Scientist: What is the starting design, and how does it sit? The target is nucleoside 2-deoxyribosyltransferase from the Terrabacteria group, and the binder is a 65-residue miniprotein.

Target sequence: MRYLECPDTYEPHAGDGPLVFLAGGITGCPDWQREAVRGLSTTDWVVANPRRQNFPIGDPSAAETQIRWEHRHLTRADLVLFWFPASDAQVTTQPIALYELGAAAAGGRRLVVGAAPGYPRQTDVRLQLWLARPDVEVQSTLRATLAQARHAL

Starting binder: NSPDERARLAIEQDKKNMALLHSLYKEDVAEAYAATSSGEEKARLERISRALDATHDGFVGSLGQ

Here is the predicted structure of the unmutated complex.
């Protein structure tokens, strides 16, 4: 596995496996991206993680850098993995991830999608994919979502 | 800052982030639309554009725009 973390830009190397983008909740969410990276460590994939370990809290441009990085690497990805962890609706409904799911589904992207039972908008995720992408089965656990990702590639 | 002020600033940041993200996806569609002469591809891009707008409007509506 080759690991890529925001803000480092993906530079293709000869013999690279598929580029996989980890889409899903960051702010107000558990660090599920770390678990996903660990679970994919035996693959030959390039795993793009938008969740920065060292977010520059004092940098006023950091949010724009984050959004531009996410857009660039999600659109370049061979597979987009969506995980919506459990969250408190009063803290976050994971709106950026939900928007990106709508865009990726409409764009005919190769997707794997999971949403925890404790995610406030889980039913919306299931309904939207049932209507737009019935070929994509929504998983209930991160483990099952990662298994689907291995099957898709 | 007070709890109410922090919540307001977080909502404003979410609006800014969503507006930027939406503009990036709309620009991608516009570039692809301009680059094709295929009526099928134009119809596909129009469906994508409507889905982007619907997702964005749903987010803005949930914030009490």
């Amino acid at each position: 596995m080759r690991y890529l973390e925001c803000p480092d830009t993906y530079e293709p190397h000869a013999g690279d496996g598929p580029l996989v983008f980890l889409a899903g909740g960051i702010t107000g969410c558990p660090d599920w991206q770390r678990e996903a990276v660990r679970g994919l460590s035996t693959t030959d994939w390039v795993v793009a993680n938008p969740r920065r370990q060292n977010f520059p809290i004092g940098d006023p441009s950091a949010a724009e850098t984050q959004i531009r990085w996410e857009h660039r690497h999600l659109t370049r990805a061979d597979l987009v993995l969506f995980w919506f962890p459990a969250s408190d609706a009063q803290v976050t409904t994971q709106p950026i991830a939900l928007y990106e799911l709508g865009a990726a589904a409409a764009g005919g992207r190769r997707l794997v999608v999971g949403a925890a039972p404790g995610y406030p908008r889980q039913t919306d995720v299931r309904l939207q994919l049932w209507l737009a992408r019935p070929d994509v089965e929504v998983q209930s656990t991160l483990r099952a979502t990662l298994a689907q990702a291995r099957h898709a590639l | 800052n007070s709890p109410d002020e922090r919540a307001r600033l977080a909502i404003e940041q979410d609006k800014k982030n969503m507006a930027l993200l939406h503009s990036l996806y709309k620009e991608d569609v516009a570039e692809a639309y301009a680059a094709t002469s295929s009526g099928e591809e134009k119809a596909r891009l129009e469906r994508i554009s409507r889905a982007l707008d619907a997702t964005h409007d749903g987010f803005v509506g949930s914030l009490g725009q």

Colleague: Two binder helices lie against a mostly helical surface. The first sets M18, L21 and Y25 around target Y99 and also reaches target I67 and H71. The second covers target Y99, A103 and A106. All structures and effects here come from a computer model's assessment of the interface, not from measurement.

Scientist: The first round makes A7->R and N17->D in the binder's first helix. What happens?

Colleague: A7 has no steady partner, and N17 rests on target I67. With both replacements, predicted affinity is higher, so they carry forward. R7 hydrogen-bonds to the backbone of target Q90, while D17 stays on I67. Arginine's reach may help, but neither replacement is tested alone.

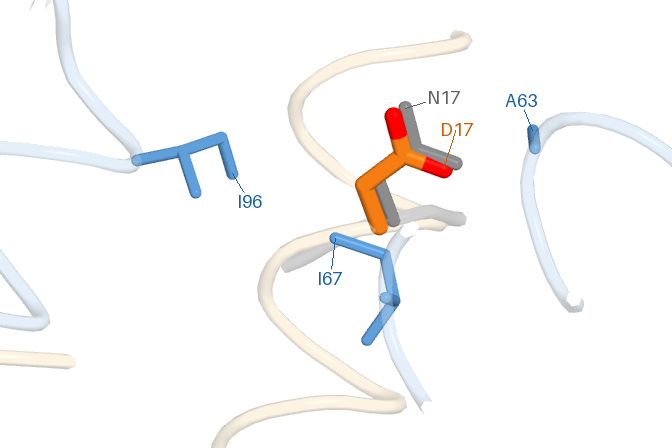
N17->D beside target A63, I67 and I96, with the old side chain gray, the new one orange and target residues blue. These views use one predicted model apiece and draw its polar contacts as dashes; the text counts only contacts that most of the models share.

Scientist: What about D17->P with L24->V?

Colleague: D17 meets target I67, and L24 lies against target R68 and H71. The pair is predicted to be damaging and is dropped. P17 only grazes target I67 and I96, V24 adds I67, and binder R7 loses its hydrogen bond. Proline lacks a backbone amide hydrogen and may distort the helix.

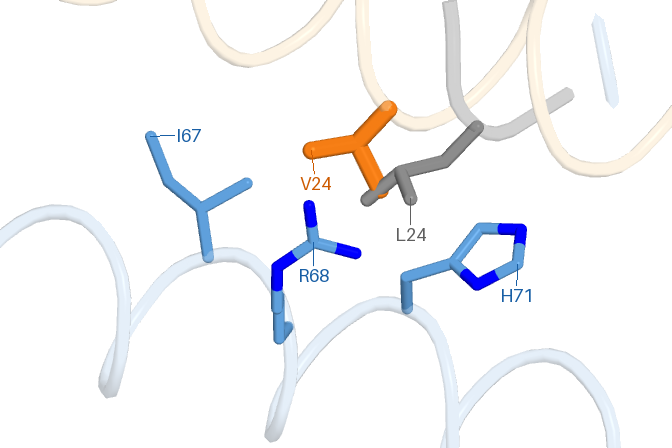
L24->V with target I67, R68 and H71.

Scientist: And L52->V with S62->D, in the second helix?

Colleague: L52 covers target A103, while S62 brushes target R121. Predicted affinity is lower than for the best design so far. V52 has no steady contact, perhaps being too short, and D62 forms no salt bridge with R121. Binder H22 also leaves target Y99, although new hydrogen bonds appear elsewhere.

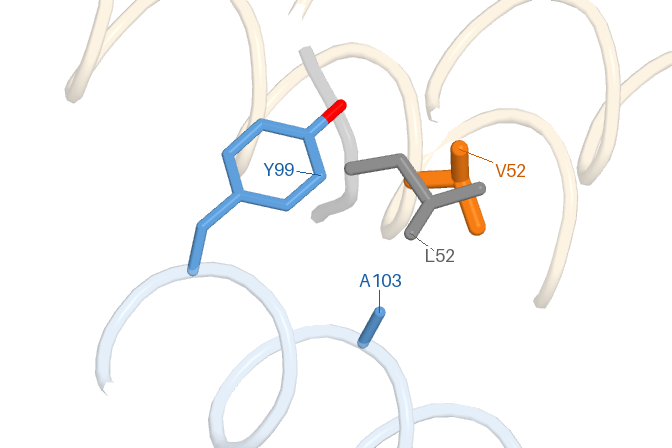
L52->V near target Y99 and A103.

Scientist: How does D28->A with T55->G fare?

Colleague: D28 hydrogen-bonds to target H71, and T55 leans on target Y99. This is a large predicted loss. The binder cannot be placed reliably, so its new contacts are unknown. Removing both interactions could be responsible, as could glycine loosening the helix.

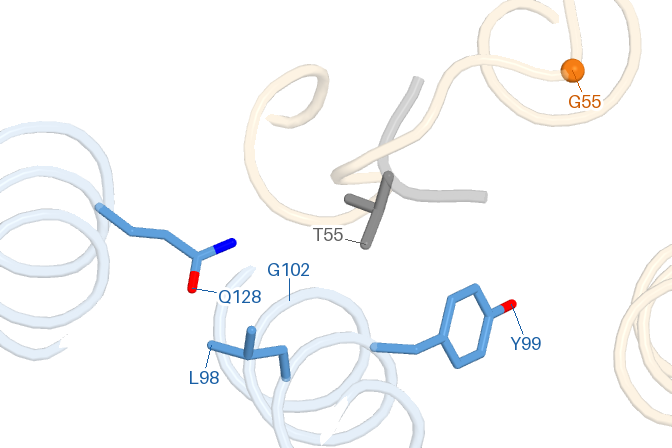
T55->G, laid onto the earlier design's pose, with target L98, Y99, G102 and Q128.

Scientist: What follows from M18->L and Y25->F?

Colleague: M18 sits among target P95, I96 and Y99, and Y25 against target H71, Y99 and A103. Together the replacements are predicted to stabilize the complex, and both are kept. L18 retains the same partners, F25 adds target L74 and T75, and binder L21 gains H71. Shedding the hydroxyl may let the ring settle into a largely nonpolar patch, though L18 could also contribute.

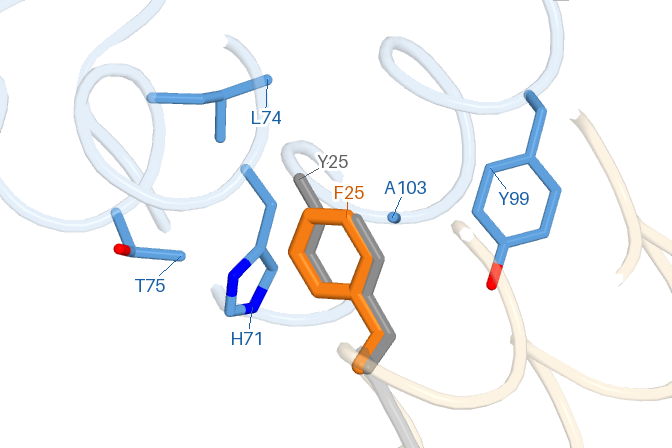
Y25->F among target H71, L74, T75, Y99 and A103.

Scientist: And D17->H by itself?

Colleague: D17 still contacts target I67. Histidine is predicted to be deleterious, so aspartate stays. H17 touches both I67 and target I96, so lost packing is no explanation. The negative charge or smaller size of aspartate may matter.

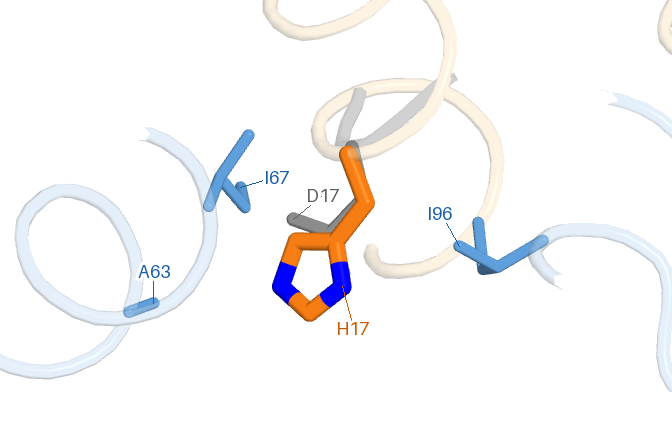
D17->H beside target A63, I67 and I96.

Scientist: The next round pairs F25->L with Q65->D. What is the effect?

Colleague: F25 spans target H71, L74, T75, Y99 and A103, while the binder's terminal Q65 has no regular partner. The result is a predicted loss. L25 keeps only H71 and Y99, and D65 remains unengaged. Leucine probably covers this patch less well than a broad ring, although the added charge is not tested separately.

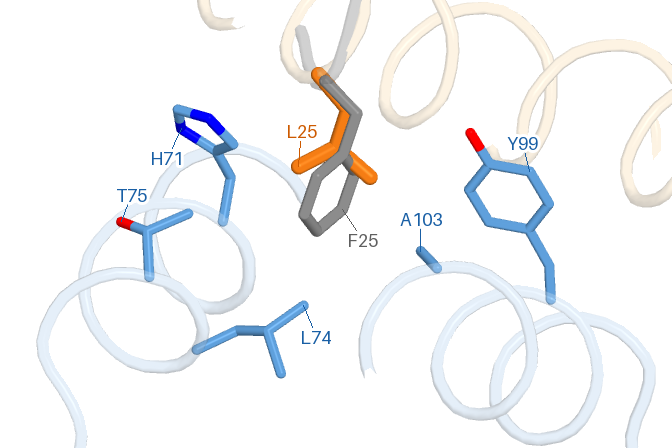
F25->L with target H71, L74, T75, Y99 and A103.

Scientist: What does S62->A do?

Colleague: S62 makes only glancing contact with target R121. The replacement is predicted to be neutral and is not adopted. A62 skims R121 in the same way, suggesting that the hydroxyl contributes little in this design.

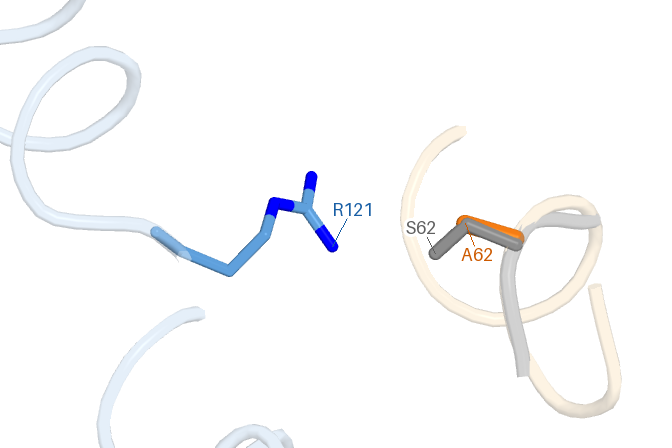
S62->A next to target R121.

Scientist: And L21->V?

Colleague: L21 nestles among target I67, H71, Y99 and E100. Valine is predicted to destabilize the complex, so leucine remains. V21 reaches only I67 and Y99, and binder F25 loses target T75. The shorter side chain probably underfills the center of the interface.

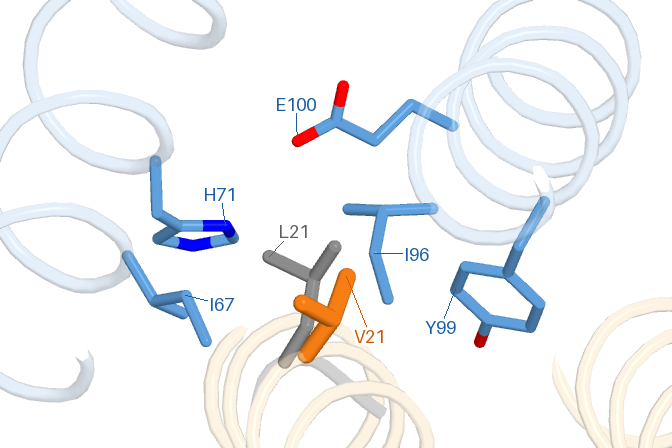
L21->V amid target I67, H71, I96, Y99 and E100.

Scientist: How about R6->A together with H56->F?

Colleague: R6 has no lasting target contact, and H56 lies against target Y99. The pair is predicted to be tolerated, leaving the best design so far unchanged. A6 stays free and F56 keeps Y99, so either ring seems able to supply that packing.

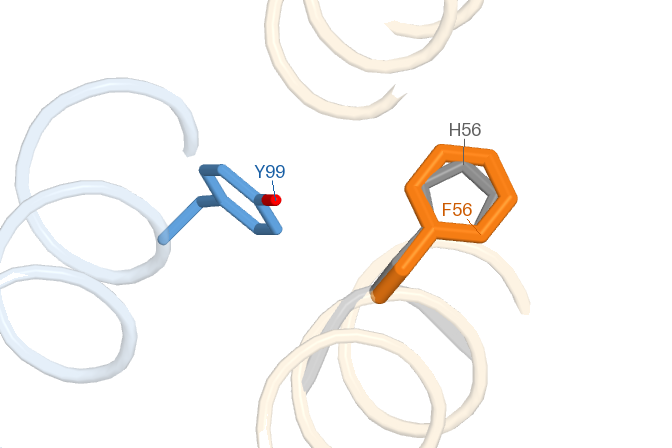
H56->F against target Y99.

Scientist: What comes of D17->M and A51->L?

Colleague: D17 rests on target I67, and A51 just reaches target A106. Predicted affinity is lower with this pair. M17 adds target A63, and L51 presses more fully on A106, so the contacts do not explain the result. Giving up aspartate may cost something, or the extra bulk may fit poorly.

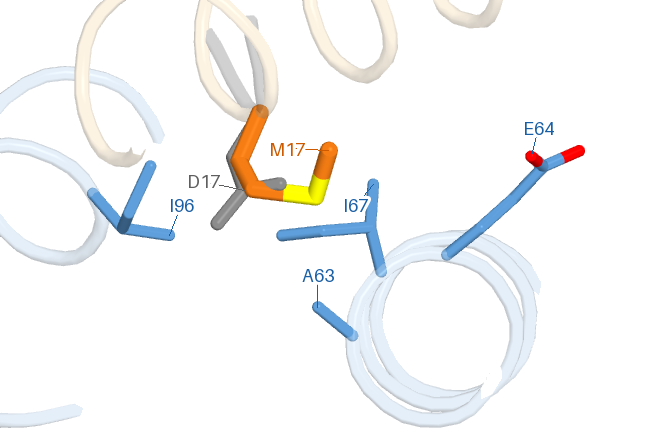
D17->M near target A63, E64, I67 and I96.

Scientist: And D14->P with F25->H?

Colleague: D14 touches target P95, while F25 fills its patch between target H71 and A103. The combination is predicted to be damaging. P14 keeps P95. H25 retains target H71 and Y99 and hydrogen-bonds to E100, but loses L74, T75 and A103. Reduced nonpolar packing and a proline within the helix are both plausible causes.

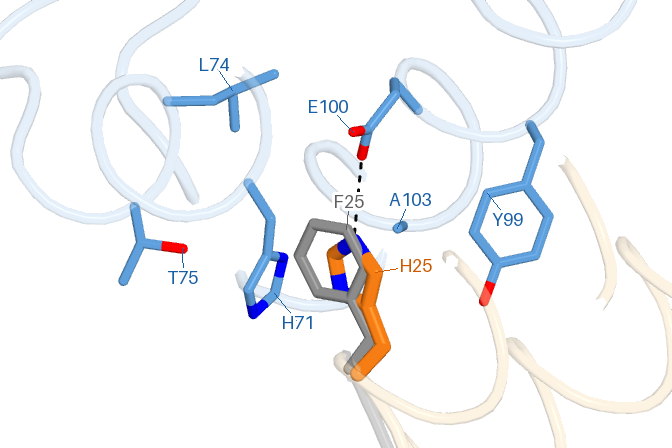
F25->H with target H71, L74, T75, Y99, E100 and A103.

Scientist: What happens with Q13->L?

Colleague: Q13 lightly brushes target A63. Predicted affinity is much lower, and glutamine stays. L13 has no steady target contact, but losing so faint an interaction does not account for so large an effect.

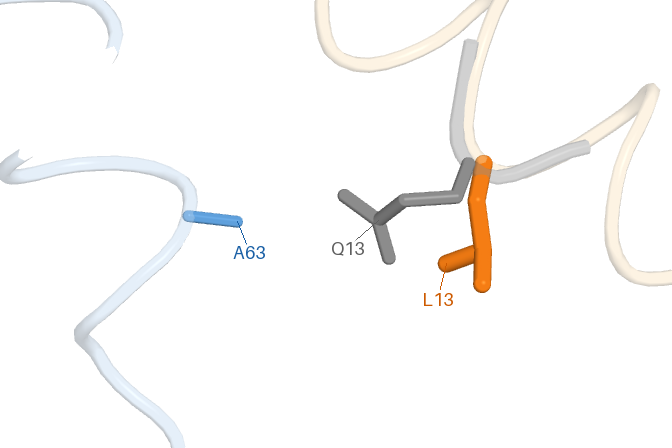
Q13->L near target A63.

Scientist: And F59->I, in the second helix?

Colleague: F59 lies on target L98 and Y99. Isoleucine is predicted to be advantageous and joins the best design so far. I59 keeps both partners and adds target P95, while binder D17 gains target I96. A compact, branched side chain may let the helices seat more closely.

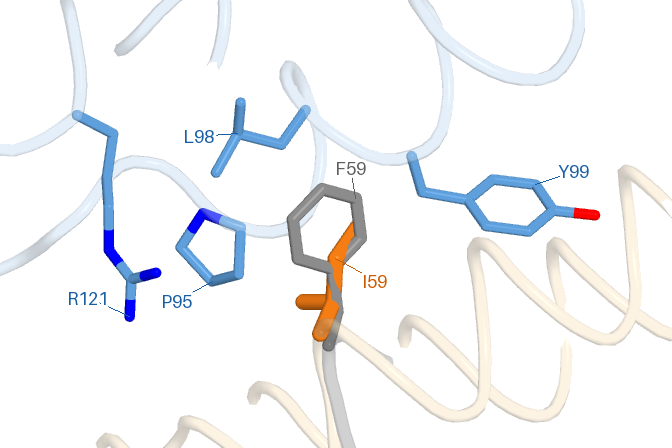
F59->I with target P95, L98, Y99 and R121.

Scientist: How does L24->N compare with that design?

Colleague: L24 contacts target R68 and H71. The replacement is predicted to be neutral and is not carried forward. N24 keeps only H71, suggesting that packing against R68 is dispensable. That also makes proline the likelier culprit in the earlier round containing L24->V.

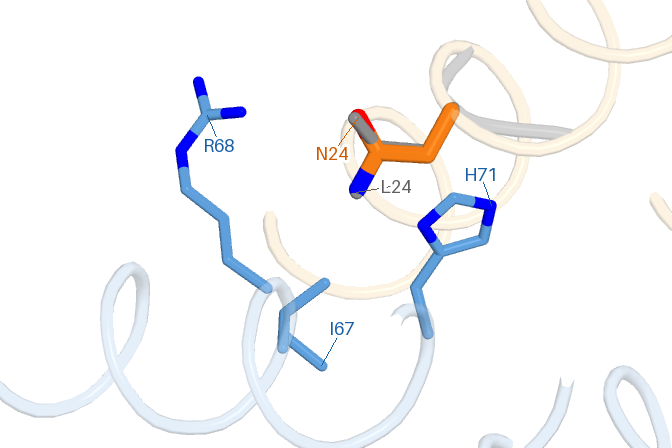
L24->N beside target I67, R68 and H71.

Scientist: What about D17->I with L20->R?

Colleague: D17 now meets target I67 and I96, and L20 meets target E64 and I67. Predicted affinity is about the same, so neither is kept. I17 has the same partners. R20 retains I67 and forms a salt bridge with E64, but sits near the positive target R68. Attraction and repulsion may cancel, or one replacement may mask the other.

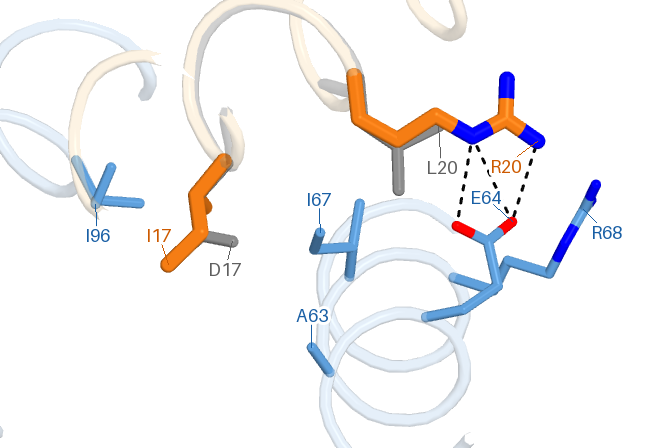
L20->R and D17->I with target A63, E64, I67, R68 and I96.

Scientist: And R7->Y with I48->W?

Colleague: R7 hydrogen-bonds to target Q90, and I48 grazes target A106 and G107. The two aromatics are predicted to be tolerated, without earning a place. Y7 rests against Q90, while W48 covers A106 and G107 and hydrogen-bonds to the backbone of target A103. These new contacts may simply offset the bond lost from R7.

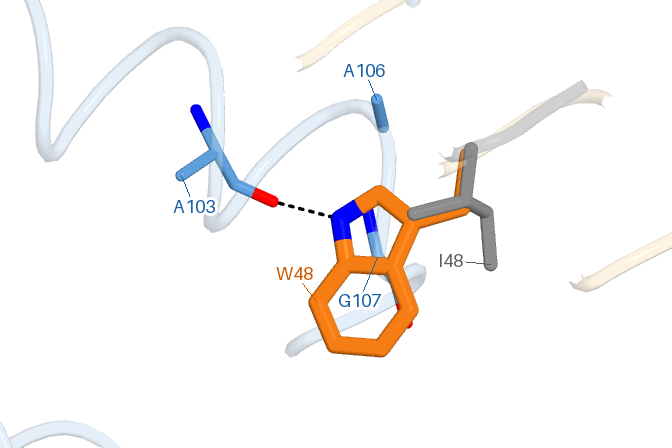
I48->W near target A103, A106 and G107.

Scientist: What does S23->E change?

Colleague: S23 has no consistent target partner. Glutamate is predicted to be neutral, and serine stays. Binder R7 picks up a bond to the backbone of target Q90, but E23 itself engages nothing, which probably explains the indifference.

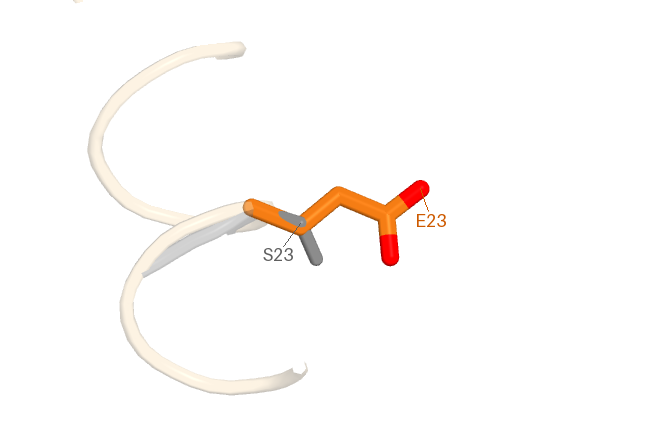
S23->E, with no target residue close enough to be drawn.

Scientist: And F25->Q with D28->H?

Colleague: F25 contacts target H71, L74, T75, Y99 and A103, and D28 hydrogen-bonds to H71. Predicted affinity is essentially unchanged, and the pair is not adopted. Q25 now supplies the bond to H71 and touches Y99, while H28 lies against H71 and T75. The two positions appear to trade roles, which may compensate for losing phenylalanine.

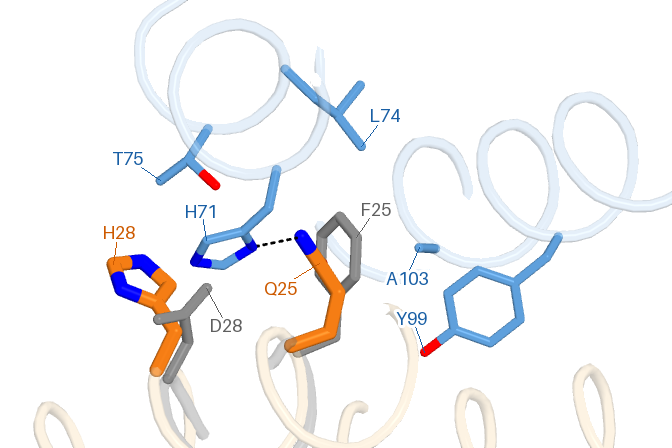
F25->Q and D28->H with target H71, L74, T75, Y99 and A103.

Scientist: Which design ranks highest overall?

Colleague: The one carrying A7->R, N17->D, M18->L, Y25->F and F59->I. Its predicted affinity is far higher than that of the start, and its interface is modelled with confidence.

Final binder: NSPDERRRLAIEQDKKDLALLHSLFKEDVAEAYAATSSGEEKARLERISRALDATHDGIVGSLGQ

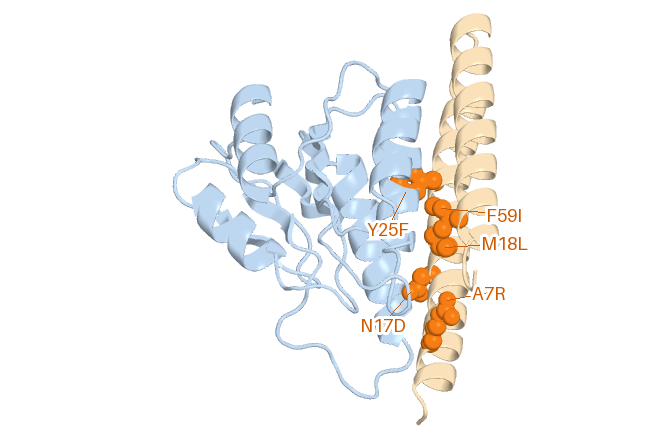
The whole final complex, with the target pale blue, the binder pale orange and side chains that differ from the start as orange spheres.

Scientist: So what does this target want from a binder?

Colleague: The predictions favor a fitted nonpolar core around target Y99, built from binder L18, L21, F25 and I59 and flanked by H22, T55 and a ring at 56. Shape matters: leucine outranks valine at 21, yet isoleucine outranks the larger phenylalanine at 59. Near target H71, they favor a ring plus a hydrogen-bonding partner, either binder F25 with D28 or Q25 with H28.

Around that core, they favor keeping binder Q13 and D17, with R7 reaching target Q90 and L52 covering target A103. Binder positions 23, 24 and 62 each accept at least some change. The predictions argue against shortening binder L21 and, on evidence from paired replacements, against prolines in the first helix or stripping D28 and T55 together. Extra contacts alone do not ensure a predicted gain.